# Design review: a minibinder for nitrogen regulatory protein P-II

The target was nitrogen regulatory protein P-II from Sphingomonadales.

Target sequence: MVDTVIRKRIEIVIDTPLIPIIINMIKAVDISGWSVIHVDSGGGRDGEWQHDDVTGAAAKSILLAIASDEKAQALVDRIEPILETHRLLLTVGNVQVIRGDKF

Starting binder sequence: MLFTLEAFNKYGDLVAVKQTSSASEIIKAIKEYAKKYDDDYHVVLLIIEGKDRDIIAFKRSDKAKILQAIQKVRDADERAQ

Every structure and change in binding described here was computed, and none was measured.

Step 1. Predicted engagement of the target by the Leu45→His/Ala57→Val variant waned sharply. In the parent, the starting design, Leu45 on strand 3 lay against the target's helical Leu18 and Ile21, and Ala57 on strand 4 against its Pro17. The variant had no credible bound structure. A polar ring and a branched side chain may have fitted this nonpolar patch poorly.

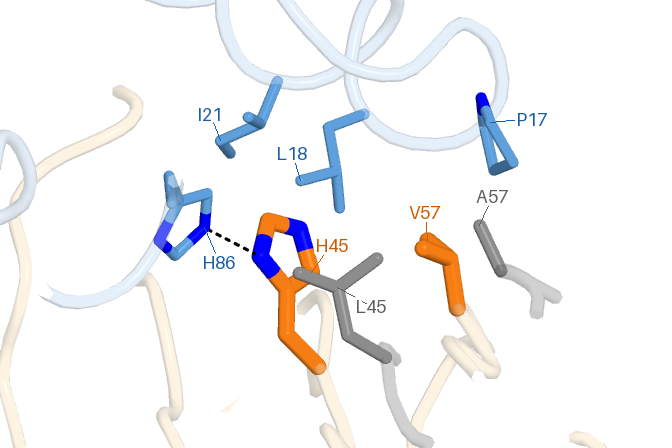
Leu45→His/Ala57→Val near target Pro17, Leu18, Ile21 and His86, with old side chains gray, new ones orange and target residues blue. These views use one predicted model apiece and draw its polar contacts as dashes; the description keeps to bonds found in a majority of the models.

Step 2. Once Leu45→Met/Ala57→Arg was introduced, the predicted interaction weakened greatly. Met45 met target Pro17 and Leu18 but missed Ile21, while Arg57 left Pro17 for Pro20. The binder's Ile55 also lost Leu18. A new hydrogen bond from binder Glu6 to target Thr85 apparently could not offset the rearranged packing.

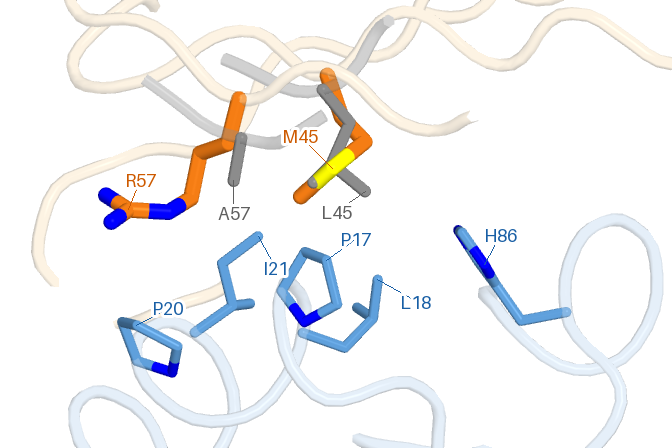
Leu45→Met/Ala57→Arg near target Pro17, Leu18, Pro20 and Ile21.

Step 3. Per the model, Phe8→Asn probably impaired recognition of the target. Asn8, on strand 1, still touched target Ile21, but a small amide offers less nonpolar surface than a phenyl ring. Strand 3 contacts shifted too: binder Val43 and Leu45 let go, while His42 reached target Pro20 and Ile21, and Val44 reached Leu18.

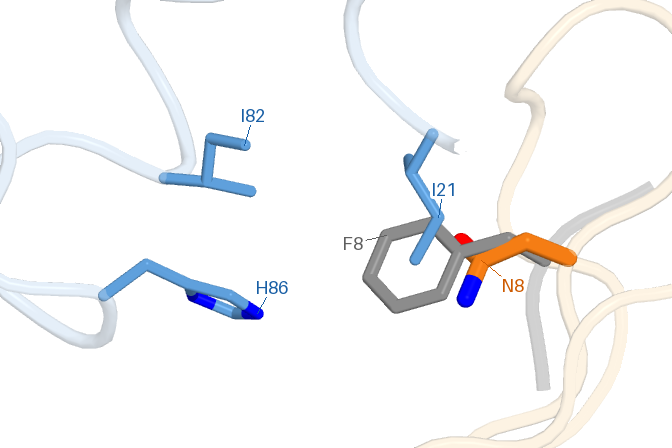
Phe8→Asn near target Ile21, Ile82 and His86.

Step 4. Modelled engagement by the Leu45→Gly/Arg53→Lys variant fell steeply. No reliable complex emerged. Glycine removed the side chain that had covered target Leu18 and Ile21, and may have loosened the strand. Lysine kept the charge with which Arg53, on strand 4, had paired with target Asp15, but the two mutations' effects could not be separated.

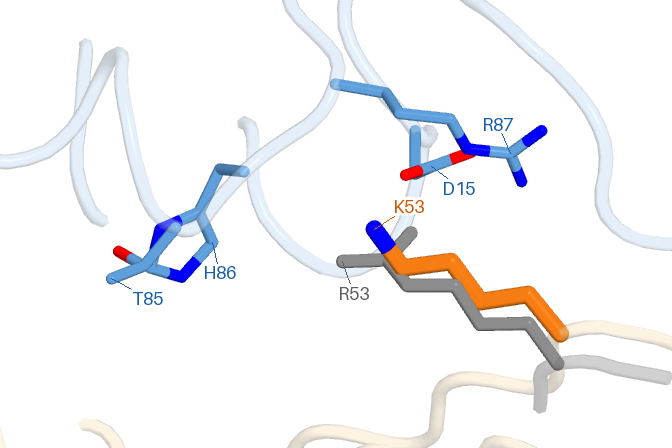
Arg53→Lys near target Asp15, Thr85, His86 and Arg87.

Step 5. With Phe8→Leu/Ile55→Met in place, the computed interaction became much weaker. The parent's Phe8 had rested on target Ile21, and its Ile55, on strand 4, had spanned Asp15, Pro17 and Leu18. The variant could not be placed with confidence. Both replacements were hydrophobic, suggesting that shape mattered at one or both sites.

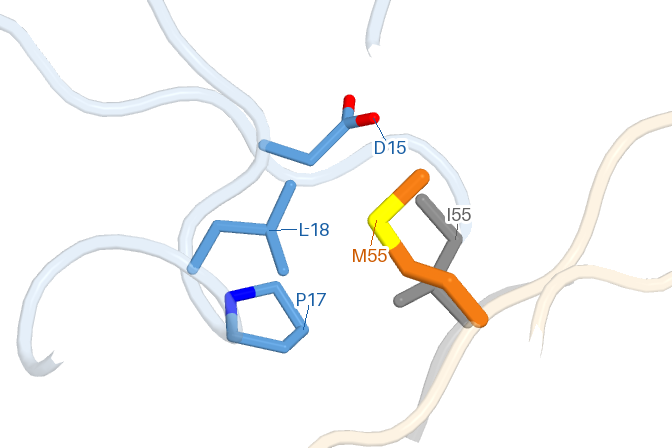
Ile55→Met near target Asp15, Pro17 and Leu18.

Step 6. According to the model, Ala57→Ser probably enhanced recognition. Serine kept alanine's contact with target Pro17 and added a hydrogen bond to its backbone, while binder Leu45 also gained Pro17. A hydroxyl seemed to supply a polar contact at little cost in space. This variant became the parent.

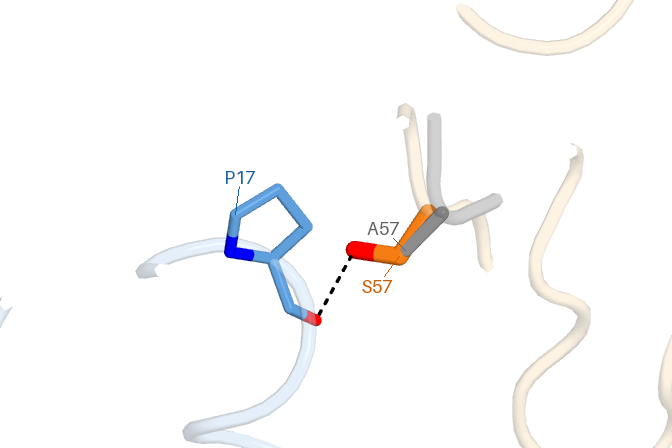
Ala57→Ser beside target Pro17.

Step 7. Predicted engagement by the Gly12→Ile/Leu45→Val variant dropped heavily. No convincing bound arrangement remained. Gly12, in a binder loop, had only grazed target Ile21, Asn24 and Met25, so isoleucine may have crowded the helix or strained the turn. Valine shortened the side chain that had reached target Pro17 and Leu18.

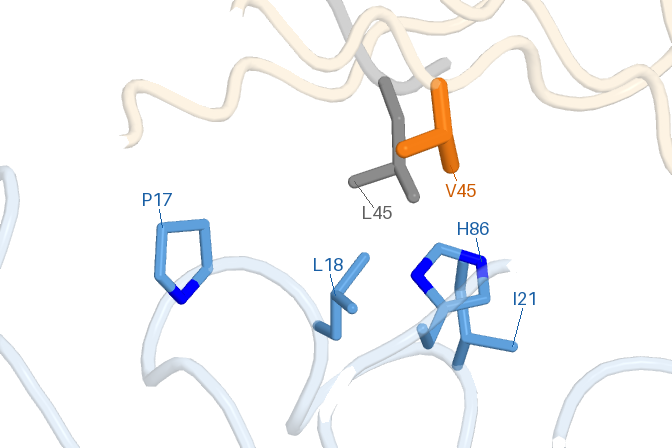
Leu45→Val near target Pro17, Leu18, Ile21 and His86.

Step 8. Once Lys10→Leu/Leu45→His was introduced, the modelled interaction weakened severely. The binder's loop residue Lys10 had merely brushed target Asn24, whereas Leu45 had sat against Pro17 and Leu18. As in step 1, a variant carrying His45 had no dependable pose, which cast suspicion on histidine without isolating it.

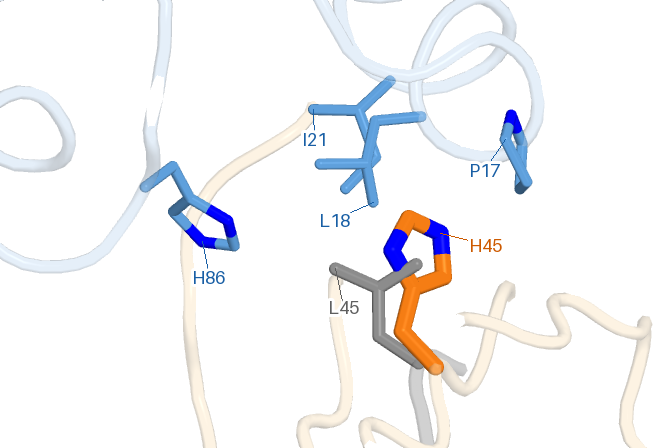
Leu45→His near target Pro17, Leu18, Ile21 and His86.

Step 9. Per the model, Phe8→Ile probably impaired recognition greatly. The ring that had lain on target Ile21 was gone, and no trustworthy complex formed. Hydrophobicity alone was evidently insufficient here. The contacts did not explain why isoleucine fared worse against its parent than asparagine had.

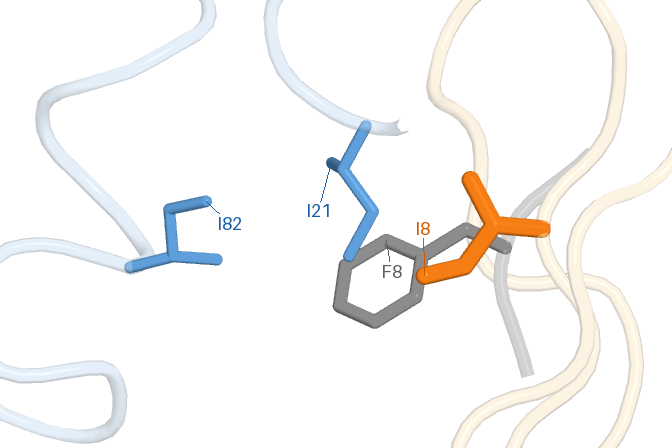
Phe8→Ile near target Ile21 and Ile82.

Step 10. Computed engagement by the Asn9→Glu/Ile55→Tyr variant declined sharply. Binder loop position 9 still only skimmed target Asn24, and Tyr55 kept isoleucine's partners, Asp15, Pro17 and Leu18. Binder Arg53, however, traded its salt bridge with Asp15 for a hydrogen bond to the Thr85 backbone, while Tyr41 and Val43 reached target Asn24 and Pro20, respectively. The larger ring may have shifted the binder, though these contacts hardly explained so large a loss.

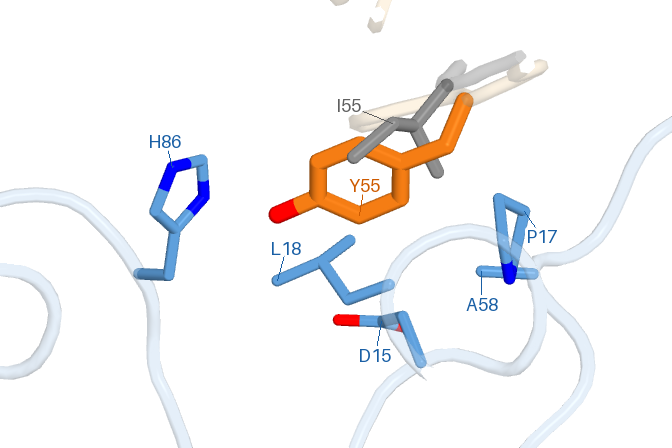
Ile55→Tyr near target Asp15, Pro17, Leu18, Ala58 and His86.

Step 11. After Ser57→Leu, the predicted interaction was far weaker. Leucine spread over target Pro17, Pro20 and Ile21 but gave up the hydrogen bond to Pro17. Binder Val43 lost Ile21, and Leu45 lost Pro17. The added bulk seemed to displace its neighbours, consistent with the poor showing of the valine and arginine variants.

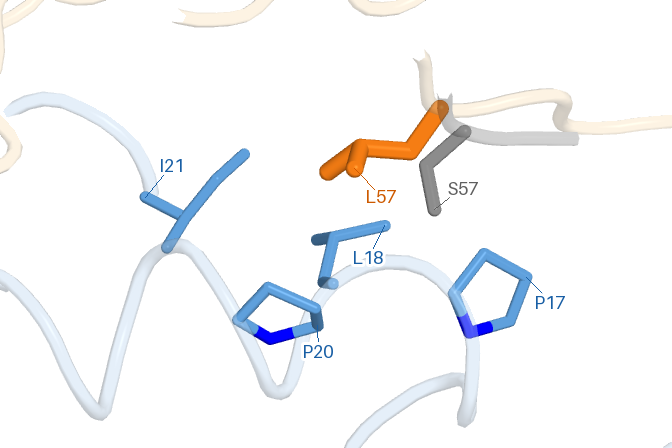
Ser57→Leu near target Pro17, Leu18, Pro20 and Ile21.

Step 12. In the model, Phe8→Met/Ile47→Gln probably damaged recognition severely. The binder's position on the target became uncertain. Flexible methionine may have been a poor substitute for the flat ring against target Ile21. Ile47, on strand 3, had made only slight contact with target His86, but a polar replacement could have disturbed the binder's own packing.

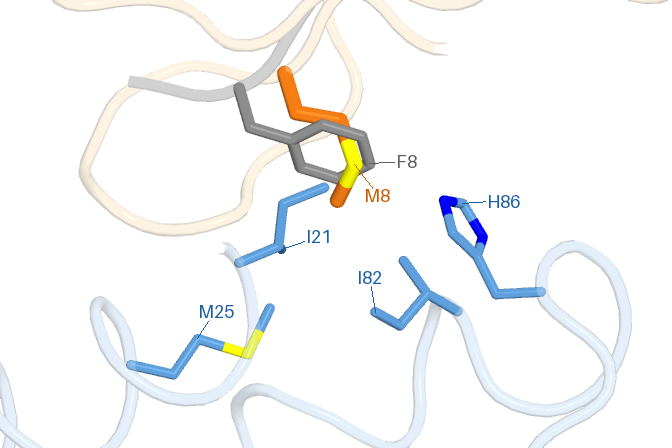
Phe8→Met near target Ile21, Met25, Ile82 and His86.

Step 13. Predicted engagement by the Arg53→Val variant persisted essentially unchanged. Arginine had paired with target Asp15 but sat near the like-charged Arg87. Valine lost both interactions, instead leaning on Arg87 and hydrogen-bonding to it through the backbone, so gains and losses may have cancelled. Strand 3 contacts again moved from binder Val43 and Leu45 to His42 and Val44. The parent was retained.

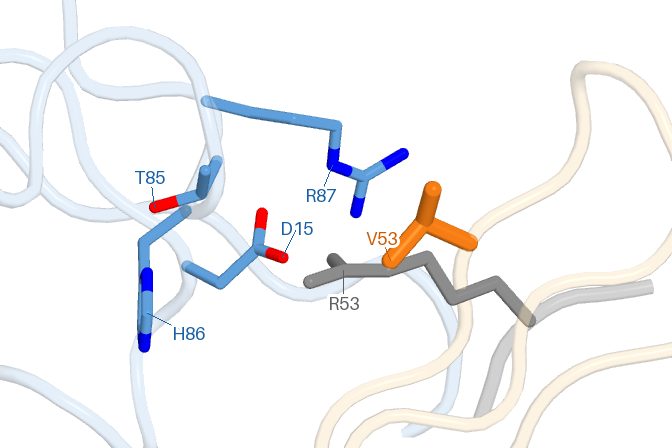
Arg53→Val near target Asp15, Thr85, His86 and Arg87.

Step 14. Once Ser21→Glu/His42→Asp was introduced, the predicted interaction strengthened. Binder loop position 21 had no steady contact before or after. On strand 3, His42 had grazed target Asn24, whereas Asp42 settled against Ile21. Binder Val44 took over Leu18 as Val43 and Leu45 withdrew, Leu46 met target His86, and Glu6 hydrogen-bonded to Thr85. The shorter Asp42 may have eased this fit, though neither mutation was tested alone. Both passed into the new parent.

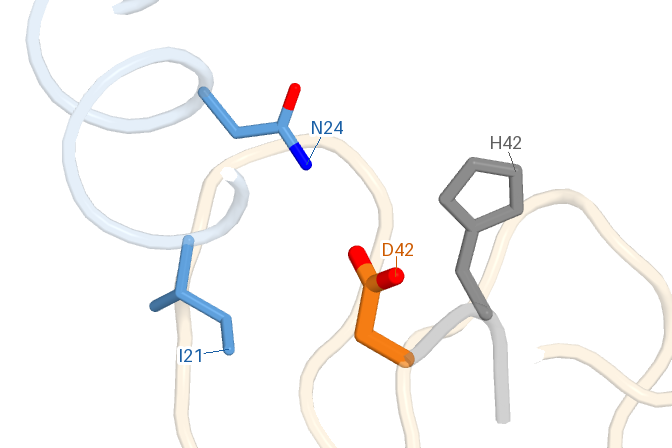
His42→Asp near target Ile21 and Asn24, with the old binder laid onto the new pose.

Step 15. Per the model, Asp13→Met/Leu46→Ile probably impaired recognition substantially. Asp13, in a binder loop, had formed a salt bridge with target Arg78, which neutral methionine scarcely touched. On strand 3, Ile46 largely lost leucine's contact with target His86. These losses apparently outweighed a hydrogen bond from binder Asp42 to Asn24 and a restored bridge from Arg53 to Asp15.

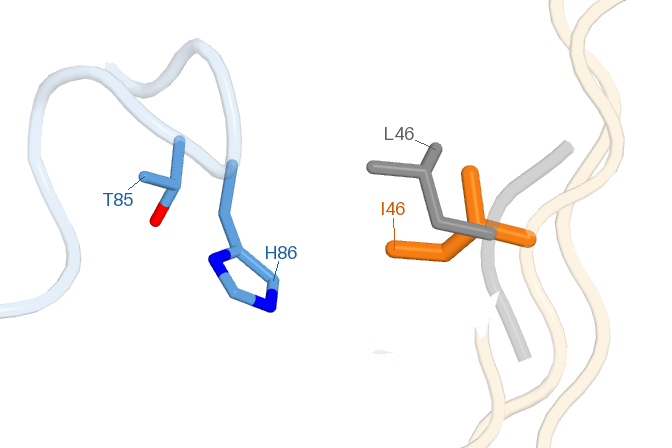
Leu46→Ile near target Thr85 and His86.

Step 16. Modelled engagement by the Phe8→Lys/Gln19→Asn variant waned drastically. No plausible complex was found. Phe8 by now lay against both Ile21 and Ile82 of the target, an unfavourable setting for a charge. Binder Gln19, on strand 2, had no stable target contact, making lysine the likelier cause.

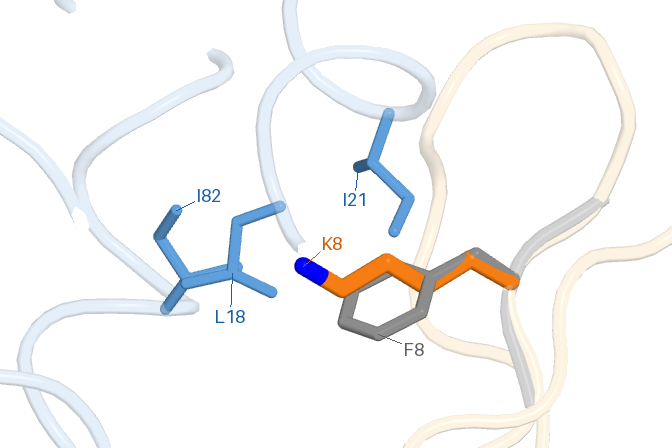
Phe8→Lys near target Leu18, Ile21 and Ile82, with the variant laid onto the earlier design's pose.

Step 17. With Thr4→Ile/Val17→Lys introduced, the computed interaction grew stronger. On strand 1, Thr4 had hardly reached target Thr85, whereas Ile4 pressed against it. On strand 2, Val17 had lacked a steady partner, whereas Lys17 hydrogen-bonded to Thr85. Threonine's methyl and hydroxyl groups plausibly suited this pairing, although credit could not be divided. Binder Glu6 gave up its bond to Thr85, and Leu46 loosened from His86. This variant became the parent.

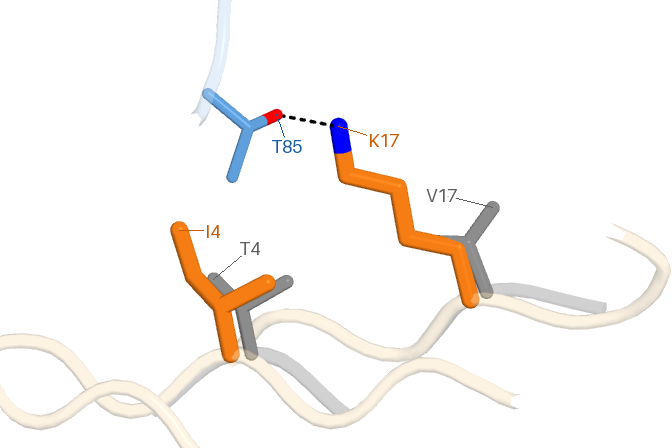
Thr4→Ile/Val17→Lys beside target Thr85.

Step 18. By the model's account, Gly12→Asp/Leu46→Val probably harmed recognition greatly. The variant had no well-defined binding position. Aspartate added bulk and charge where glycine had skirted target Ile21, Asn24 and Met25, while Leu46 had only brushed Thr85 and His86. As in step 7, the loop may have needed glycine, but a second mutation clouded the inference.

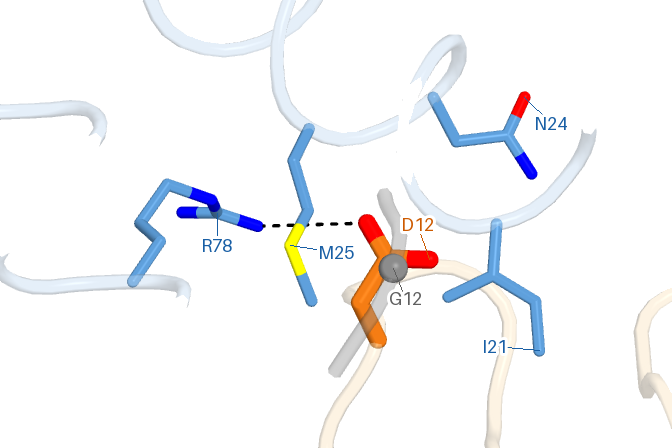
Gly12→Asp near target Ile21, Asn24, Met25 and Arg78.

Step 19. Predicted engagement by the Arg53→Lys/Ile55→Gln variant diminished sharply. The parent's Arg53 had lain along target Arg87 and hydrogen-bonded to the Thr85 backbone. Lys53 instead paired with Asp15, near the target's like-charged Lys60. Gln55 kept Asp15 and Pro17 and hydrogen-bonded to His86, but lost Leu18. Since position 53 had tolerated valine, the lost nonpolar contact at 55 was the more likely cause.

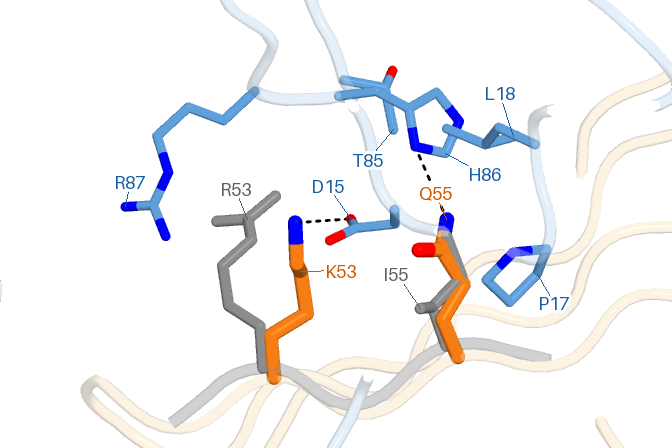
Arg53→Lys/Ile55→Gln near target Asp15, Pro17, Leu18, Thr85, His86 and Arg87.

The best design came from step 17 and carried Thr4→Ile/Val17→Lys/Ser21→Glu/His42→Asp/Ala57→Ser. Its interface was modelled with confidence, and it was predicted to bind far better than the starting design.

Final binder sequence: MLFILEAFNKYGDLVAKKQTESASEIIKAIKEYAKKYDDDYDVVLLIIEGKDRDIISFKRSDKAKILQAIQKVRDADERAQ

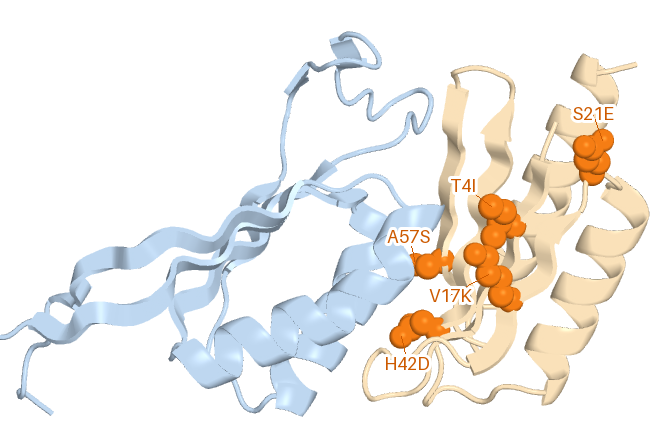
The whole final complex, with the target pale blue, the binder pale orange and side chains that differ from the start as orange spheres.

The predictions favoured a close fit to the target's helical patch of Pro17, Leu18, Ile21 and Ile82. On the binder, that meant the aromatic Phe8 against Ile21 and Ile82, the branched hydrophobes Val44 and Ile55 against Leu18, and a small hydrogen-bond donor, Ser57, at Pro17.

Around that patch, the favoured design set the short, acidic Asp42 against target Ile21 and Asn24, and Glu6 against His86. Its Asp13 paired with target Arg78, while Tyr11 covered Ala28 and bonded to Arg78 through the backbone. Nonpolar Ile4 and the long donor Lys17 together engaged target Thr85. Binder position 53 accepted arginine or valine, so the salt bridge to Asp15 appeared dispensable.

The predictions argued most directly against replacing the binder's Phe8 or putting bulk at position 57. They also discouraged changing its Gly12, Asp13, Leu45, Leu46 or Ile55, although that evidence came only from paired mutations. Additional contacts were no assurance of better predicted binding, particularly when existing packing or hydrogen bonds were lost to make them.